Editing an antibody Fv against a Coprothermobacter chemotaxis protein

The starting design is an antibody Fv whose heavy chain (HC) and light chain (LC) sit across strands and neighbouring loops of a chemotaxis protein from Coprothermobacter.

Target: MRYITYDLGERVYASELLSVKEIVLKEELRSIPGAQPWLLGVMALRGQLLPVIDLGFRLQGRPSQGDKVLVLDSERPVGFLVDDVRNIEDVGELKPLPLELPDNVKRFLVGSFFHGGDIVLVLDLKKVLTEQELSEVTAP

Starting design: VH: EVQLLESGGGLVQPGGSLRLSCAASGFNFARYHLNWVRQAPGKGLEWVSSISTRGNTRYYADSLKGRFTISRDNSKNTLYLQMNSLRAEDTAVYYCARQGQYPLDIWGQGTLVTVSS VL: QSVLTQPPSASGTPGQRVTISCTGTSSIIGFGLIISWYQQLPGTAPKLLIYGEDIQPSGVPNRFSGSKSGTSASLAISGLRSEDFADYYCGTTNLIPSAFVFGGGTRLEIK

Modelled complex:
């Protein structure tokens, strides 16, 4: 299975490559009054509006510090702001998650693997928003 | 008017150093990745380096790593390229380019660097 | 081998349509080919001509269009004019990490 690896804070995460339609640089975001803190706003992408989620805030309560947006491959696309994107890795069987992870982070994770002696946590981008949250952020 | 203006090119001997500058105006400089692209006489475009919005992430073409350093000063709306240990093959017009979501959407006019004895 | 391949030259007569190809190797295309096209008139800086699959910046004539199929992209120029004499480059970034890659360029001559 191929995974895209990326940074959030001092940790390296990965997601299935096929779940990502594309990666773009963040442009000027239009804030949405009253939105949750993890919803940064919307930006234009090829003539359509894309909601952008602060993935660092959603996972760790800390704002993402980067410029790269992972665009979910979905009929209702959303973008996830990350600190940086590293590489594409071809990984066999995933390992279990470490026991020390906070429950609020674990709920989005599906496994782990080693790369260069470091553990990489595999995040399912489709789990980041609930169906209700997704409907709210993609509503016209 | 959105503009990028390179300066600092010139004639330099092999092994020498040169610092290029790129002054930006007409847009929010701090919100864009910036790039250096070069073109040797009669040759095609070659990407040299890019720098993130805050300057905390910098990327270089493999053959240039260690000799060139990209930097930016967002308070002055200026991009820099420090070129050390220059070689004849570094002779080129050097362009500053702004990166949109993925394309290089705004280009400067370029500055010529000539490395020759 | 991370190369975008373009023919070194193309030609046409005024009023004709030409296409310029840009083909990536599988080693440079992670997921999805996101190609932009750049025009460089003689003695000038490059300028963005087409981005996305077929989006023109303001001021680019409708006779310039882009298309994509698999690992290949094409720039089409219809209604050729003498001012279209230029070098044309395709380029891409995969943002993994942030390398930008150009094709070798195509010199378009108007006969």
């Amino acid at each position: 299975m191929r995974y895209i690896t990326y940074d959030l804070g001092e940790r390296v995460y990965a997601s299935e490559l096929l779940s990502v339609k594309e990666i773009v640089l963040k442009e000027e975001l239009r804030s949405i009054p009253g939105a949750q803190p993890w919803l940064l706003g919307v930006m234009a992408l090829r003539g359509q509006l894309l909601p952008v989620i602060d993935l660092g805030f959603r996972l760790q309560g800390r704002p993402s510090q980067g410029d790269k947006v992972l665009v979910l491959d979905s009929e209702r696309p959303v973008g996830f702001l990350v600190d940086d994107v590293r590489n594409i890795e071809d990984v066999g069987e995933l390992k279990p998650l470490p026991l020390e992870l906070p429950d609020n982070v674990k709920r989005f994770l599906v496994g782990s693997f080693f790369h260069g002696g470091d553990i990489v946590l595999v995040l399912d981008l489709k789990k980041v928003l609930t169906e209700q949250e997704l409907s709210e952020v993609t509503a016209p | 008017e959105v503009q990028l203006l390179e300066s600092g090119g010139g004639l330099v001997q092999p092994g020498g150093s040169l610092r290029l500058s790129c002054a930006a105006s007409g847009f929010n400089f701090a919100r864009y990745h910036l790039n250096w692209v070069r073109q040797a006489p009669g040759k095609g475009l070659e990407w040299v380096s890019s720098i993130s919005t805050r300057g905390n992430t910098r990327y270089y073409a493999d053959s240039l790593k260690g000799r060139f350093t990209i930097s930016r000063d967002n308070s002055k709306n200026t991009l820099y390229l420090q070129m050390n240990s220059l070689r004849a093959e570094d002779t080129a017009v050097y362009y500053c380019a702004r990166q949109g979501q993925y394309p290089l959407d705004i280009w400067g006019q370029g500055t010529l660097v000539t490395v020759s004895s | 081998q991370s190369v975008l391949t373009q023919p070194p030259s193309a030609s046409g007569t005024p009023g004709q349509r030409v296409t310029i190809s840009c083909t990536g190797t599988s080693s440079i295309i992670g997921f999805g080919l996101i190609i932009s096209w750049y025009q460089q008139l003689p003695g000038t800086a490059p300028k963005l001509l087409i981005y996305g699959e077929d989006i023109q910046p303001s001021g680019v004539p409708n006779r310039f269009s882009g298309s994509k199929s698999g690992t290949s992209a094409s720039l089409a120029i219809s209604g050729l004019r003498s001012e279209d004499f230029a070098d044309y480059y395709c380029g891409t970034t995969n943002l993994i990490p942030s390398a930008f890659v150009f094709g070798g360029g195509t010199r378009l001559e108007i006969k």

The LC lays nonpolar side chains around target I23, while the HC covers target L25 and hydrogen-bonds to target Q65, D67 and D84. Every structure and outcome here is computed, and none has been measured. Numbering is sequential along each chain, and residues without an HC or LC label belong to the target. Each variant is compared with the reference, the best design so far.

1. What does HC Y59I/LC S98P do, when the tyrosine hydrogen-bonds to K68 and D84 and the serine grazes K68? Prediction: The variant comes out far behind, with no reliable placement on the target. Isoleucine cannot make the tyrosine's hydrogen bonds and proline may distort CDR-L3, so either could be responsible.

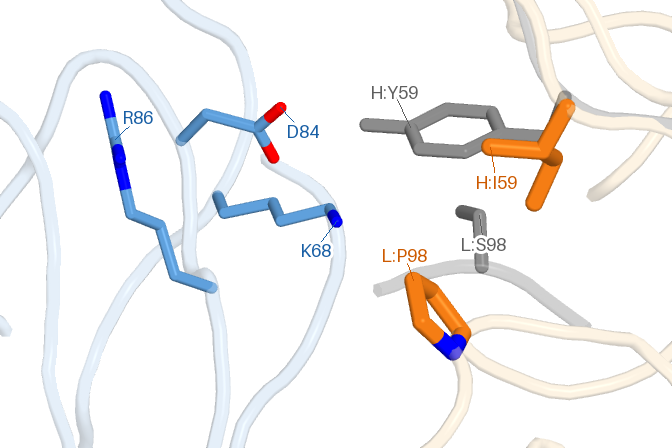
HC Y59I/LC S98P is overlaid on the earlier pose, with old side chains gray, new ones orange, and target K68, D84 and R86 blue. In every panel, a dashed line is a polar contact in that particular model; the text goes by what most predictions agree on, which may be fewer bonds.

2. How does HC H33K/R54N fare, given that the histidine contacts L25 and hydrogen-bonds to D67, and the arginine hydrogen-bonds to Q65? Prediction: It falls far behind, and its pose is uncertain. Lysine complements the charge of D67, but may be a poor substitute for a ring that both packs and bonds.

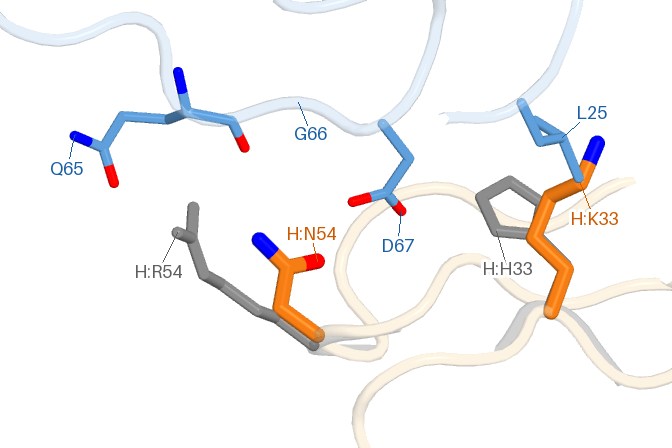
HC H33K/R54N is overlaid on the earlier pose beside target L25, Q65 and D67.

3. What follows from HC Q99P/LC I96N, where the glutamine rests against L25 and the isoleucine against I4, I23, V85, N87 and I88? Prediction: The reference stays far ahead, and no dependable pose emerges. Asparagine probably suits that largely nonpolar patch poorly, and proline may also bend CDR-H3.

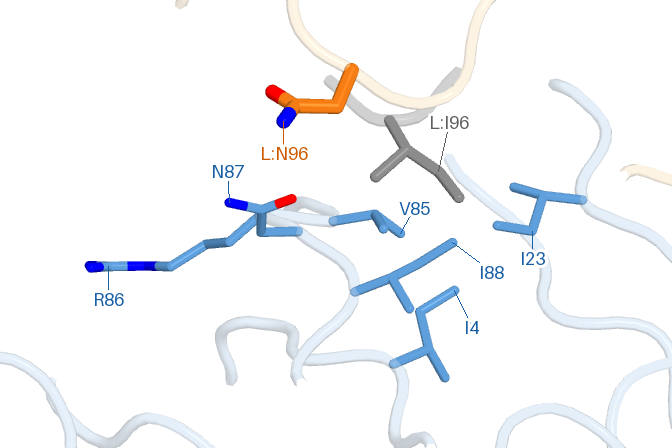
LC I96N is overlaid on the earlier pose among target I4, I23, V85 and I88.

4. What if HC R54T/LC F31L replaces the arginine bonded to Q65 and the CDR-L1 ring lying against L17, E22 and I23? Prediction: This pair lands far behind, without a trustworthy pose. Both replacements are smaller and may fall short of the old partners.

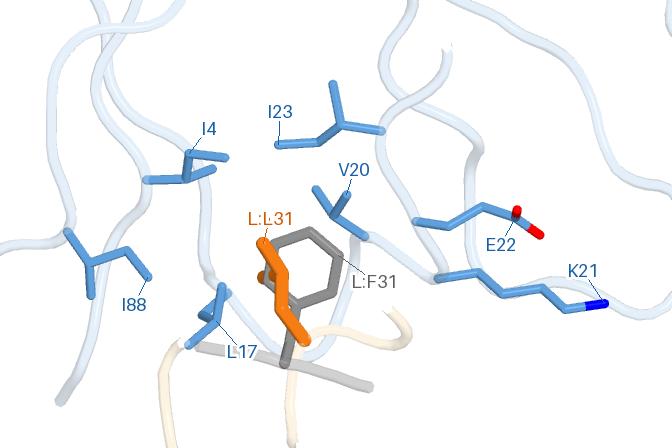
LC F31L is shown with nearby target residues, including L17, E22 and I23.

5. How does LC G30N/S98D compare, when the glycine only brushes I88 and the serine K68? Prediction: It trails by a wide margin and cannot be placed with confidence. Such faint contacts do not explain the loss, though CDR-L1 may need glycine's flexibility.

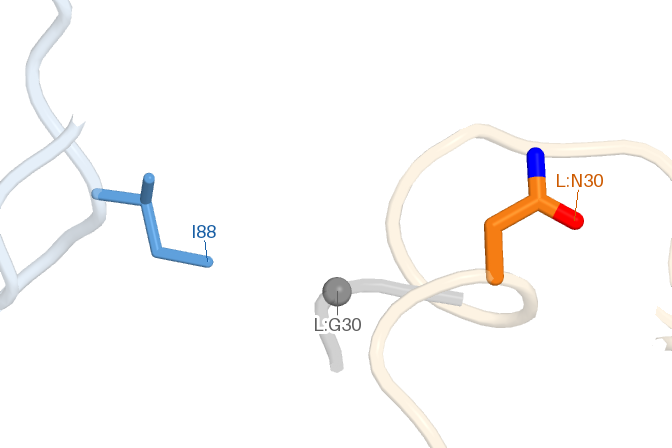
LC G30N is overlaid on the earlier pose near target I88.

6. What happens with LC F31Q/I96S, which changes the ring against L17, E22 and I23 and the isoleucine in the patch around V85? Prediction: The variant finishes far behind, its placement unresolved. Making both side chains polar probably leaves the target's hydrophobic surface poorly covered.

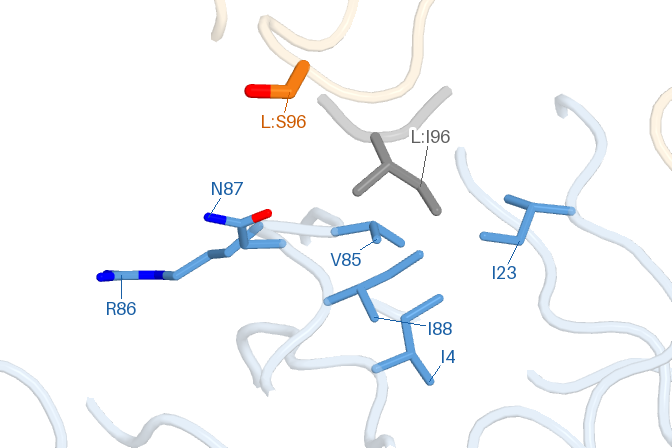
LC I96S is overlaid on the earlier pose among target I4, I23, V85 and I88.

7. Where does HC T53Y/G100S stand, given that the threonine nestles against D67 with hydrogen bonds and the glycine skims L25 and E27? Prediction: It comes out far behind, with no settled pose. Tyrosine may be too bulky beside D67, although neither edit is tested alone.

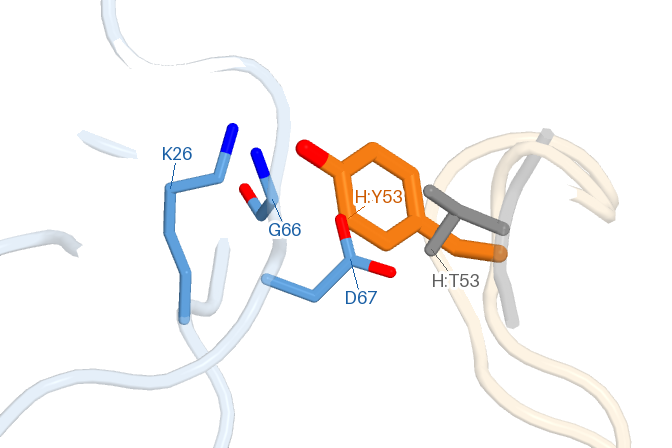
HC T53Y is overlaid on the earlier pose beside target K26, G66 and D67.

8. What does LC F31L/I55H do, when the phenylalanine meets L17, E22 and I23 and the CDR-L2 isoleucine leans on R46? Prediction: The starting design remains far ahead, and the variant's position is unclear. LC F31L has now lost with different partners, which suggests, without proving, that the ring matters.

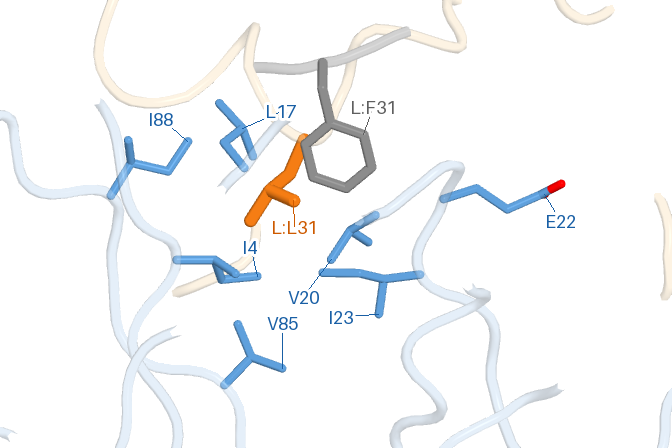
LC F31L is shown with target residues including L17, E22, I23 and I88.

9. How does HC N28T/T57Y fare, where the CDR-H1 asparagine has no lasting contact and the CDR-H2 threonine just reaches D84? Prediction: The variant comes out ahead and becomes the reference, carrying both edits forward. HC Y57 lies against D83 and D84, while HC T28 has no steady partner. The ring's greater reach is a plausible reason, but the pair shares the credit.

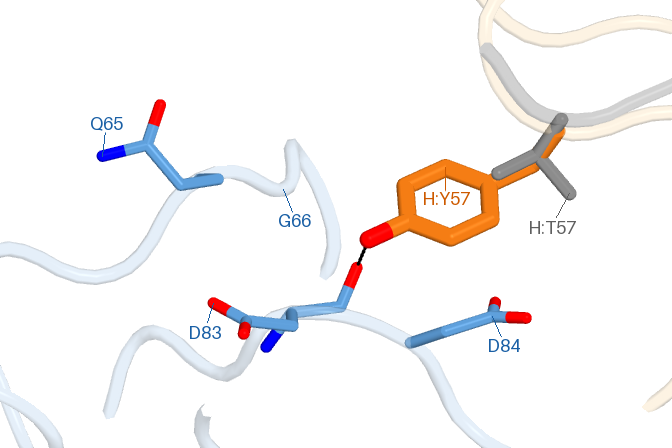
HC T57Y is shown with target Q65, G66, D83 and D84.

10. What follows from HC R31S/G100S, when the arginine forms a salt bridge with E28 and the glycine skims L25 and E27? Prediction: This one moves ahead, and both edits join the reference. HC S100 hydrogen-bonds to E27, while HC S31 only grazes K26 and E28. Elsewhere, HC T28 gains a hydrogen bond to E28 and HC R54 settles against Q65. These gains may outweigh the lost salt bridge. They also make HC T53Y the likelier cause of variant 7's loss, though the background differs.

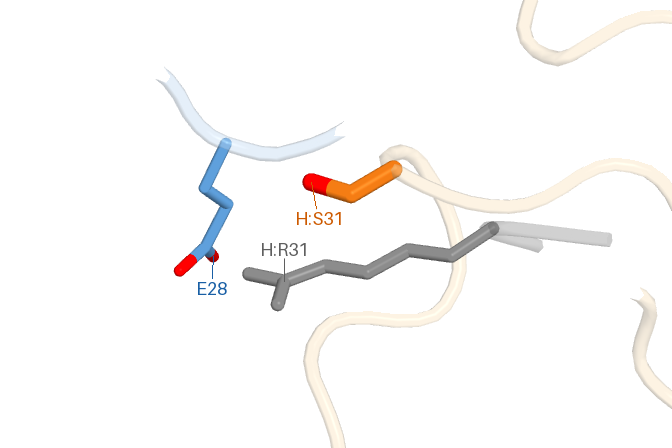
HC R31S is shown with target E28.

11. What about LC I29V/G30R, where the isoleucine rests on R2 and the glycine now brushes L18? Prediction: It comes out behind. Neither new residue keeps a steady target contact. The shorter valine probably cannot reach R2, and the arginine appears to offer nothing in return.

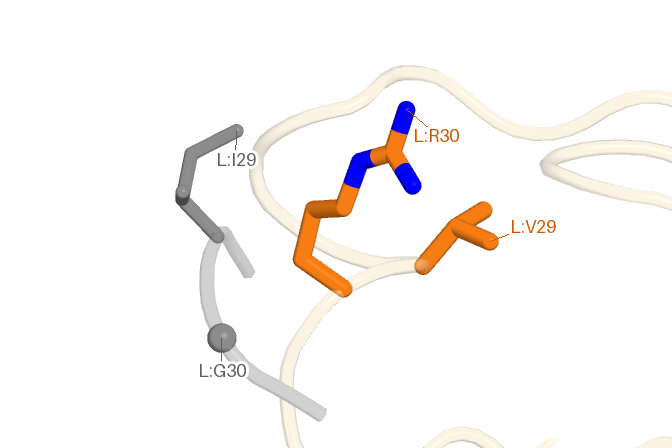
LC I29V/G30R is shown with the old binder overlaid on the new pose and no target residue close enough to draw.

12. What if HC S100Y/LC I96E replaces the serine bonded to E27 and the isoleucine against I23, V85, N87 and I88? Prediction: The variant drops far behind and lacks a credible pose. Burying glutamate's charge is probably costly, consistent with the other polar replacements of LC I96, and tyrosine may crowd E27.

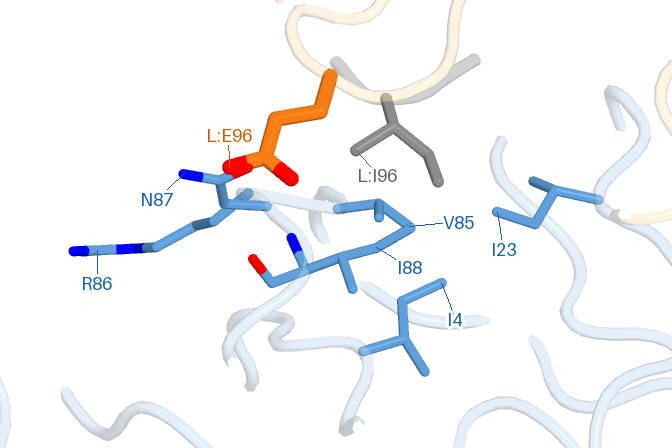
LC I96E is overlaid on the earlier pose among target I23, V85, N87 and I88.

13. How does HC Y32D/Y59D compare, when the first tyrosine lightly touches E27 and the second hydrogen-bonds to D84? Prediction: It ends far behind, with its placement in doubt. Each edit puts a negative charge near an acidic target residue, so repulsion is a likely cause.

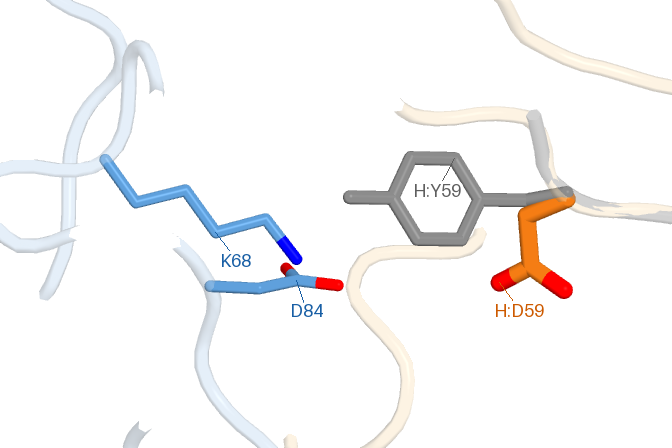
HC Y59D is overlaid on the earlier pose beside target K68 and D84.

14. What happens with HC L34M/N56R, where the leucine has no steady contact and the asparagine hydrogen-bonds to the backbone of Q65? Prediction: The variant is about level, and the reference stays. HC M34 finds no partner either, and HC R56 only brushes Q65. The lost bond seems dispensable, unless something else offsets it.

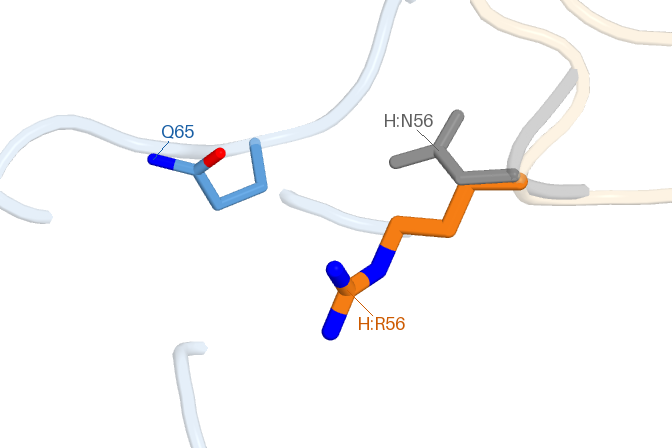
HC N56R is shown with target Q65.

15. Where does HC S100N/LC I55K stand, given the serine's hydrogen bond to E27 and the isoleucine's contact with R46? Prediction: It falls far behind, and no convincing pose is found. Lysine may be repelled by R46, while asparagine may fit CDR-H3 less easily than glycine or serine.

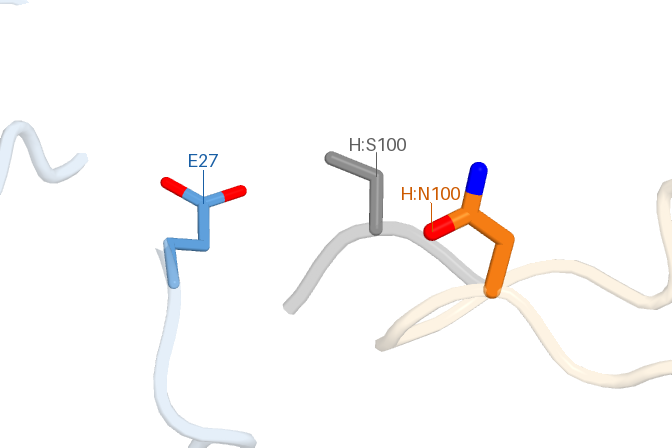
HC S100N is shown with target E27.

16. What does HC Y32F/LC I34V do, when the tyrosine grazes E27 and the isoleucine lies against E22? Prediction: Variant and reference come out roughly even, so neither edit is kept. HC F32 sits against E27, while LC V34 loses steady contact with the target. The gain and the loss may cancel.

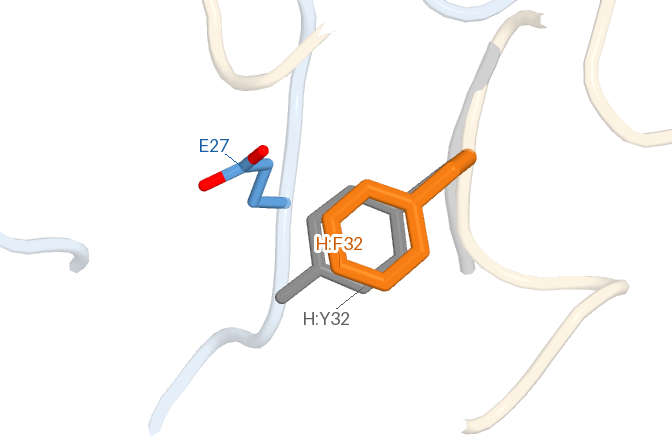
HC Y32F is shown with target E27.

The best design overall is variant 10, which carries HC N28T/R31S/T57Y/G100S and an unchanged LC. It comes out far ahead of the start in the prediction, with moderate confidence in its modelled interface.

Final design: VH: EVQLLESGGGLVQPGGSLRLSCAASGFTFASYHLNWVRQAPGKGLEWVSSISTRGNYRYYADSLKGRFTISRDNSKNTLYLQMNSLRAEDTAVYYCARQSQYPLDIWGQGTLVTVSS VL: QSVLTQPPSASGTPGQRVTISCTGTSSIIGFGLIISWYQQLPGTAPKLLIYGEDIQPSGVPNRFSGSKSGTSASLAISGLRSEDFADYYCGTTNLIPSAFVFGGGTRLEIK

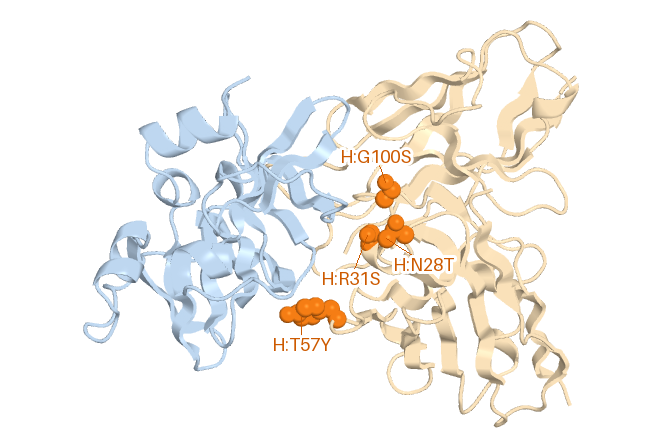
The whole final complex is shown with the target pale blue, the binder pale orange, and side chains that differ from the start as orange spheres.

On the LC side, the predictions favor hydrophobic cover: L95 and I96 of the LC around target I23, an aromatic LC F31 against L17 and E22, LC I29 against R2, and LC I55 against R46. The backbones of LC L95 and LC P97 add hydrogen bonds to K68.

On the HC side, they favor neutral hydrogen-bonding partners for the target's acids: HC H33 and HC T53 at D67, a small HC S100 at E27, and HC T28 at E28. The tyrosines HC Y57 and HC Y59 cover the edge at D83 and D84, and HC Q101 pairs with the backbone of L25.

Because the edits come in pairs, lessons about single positions remain inferences. With that caution, the predictions argue against polar residues at LC 96, losing the ring at LC 31, acids facing E27 or D84, positive charge facing R46, bulky side chains at HC 53 or HC 100, and new prolines in CDR-H3 or CDR-L3.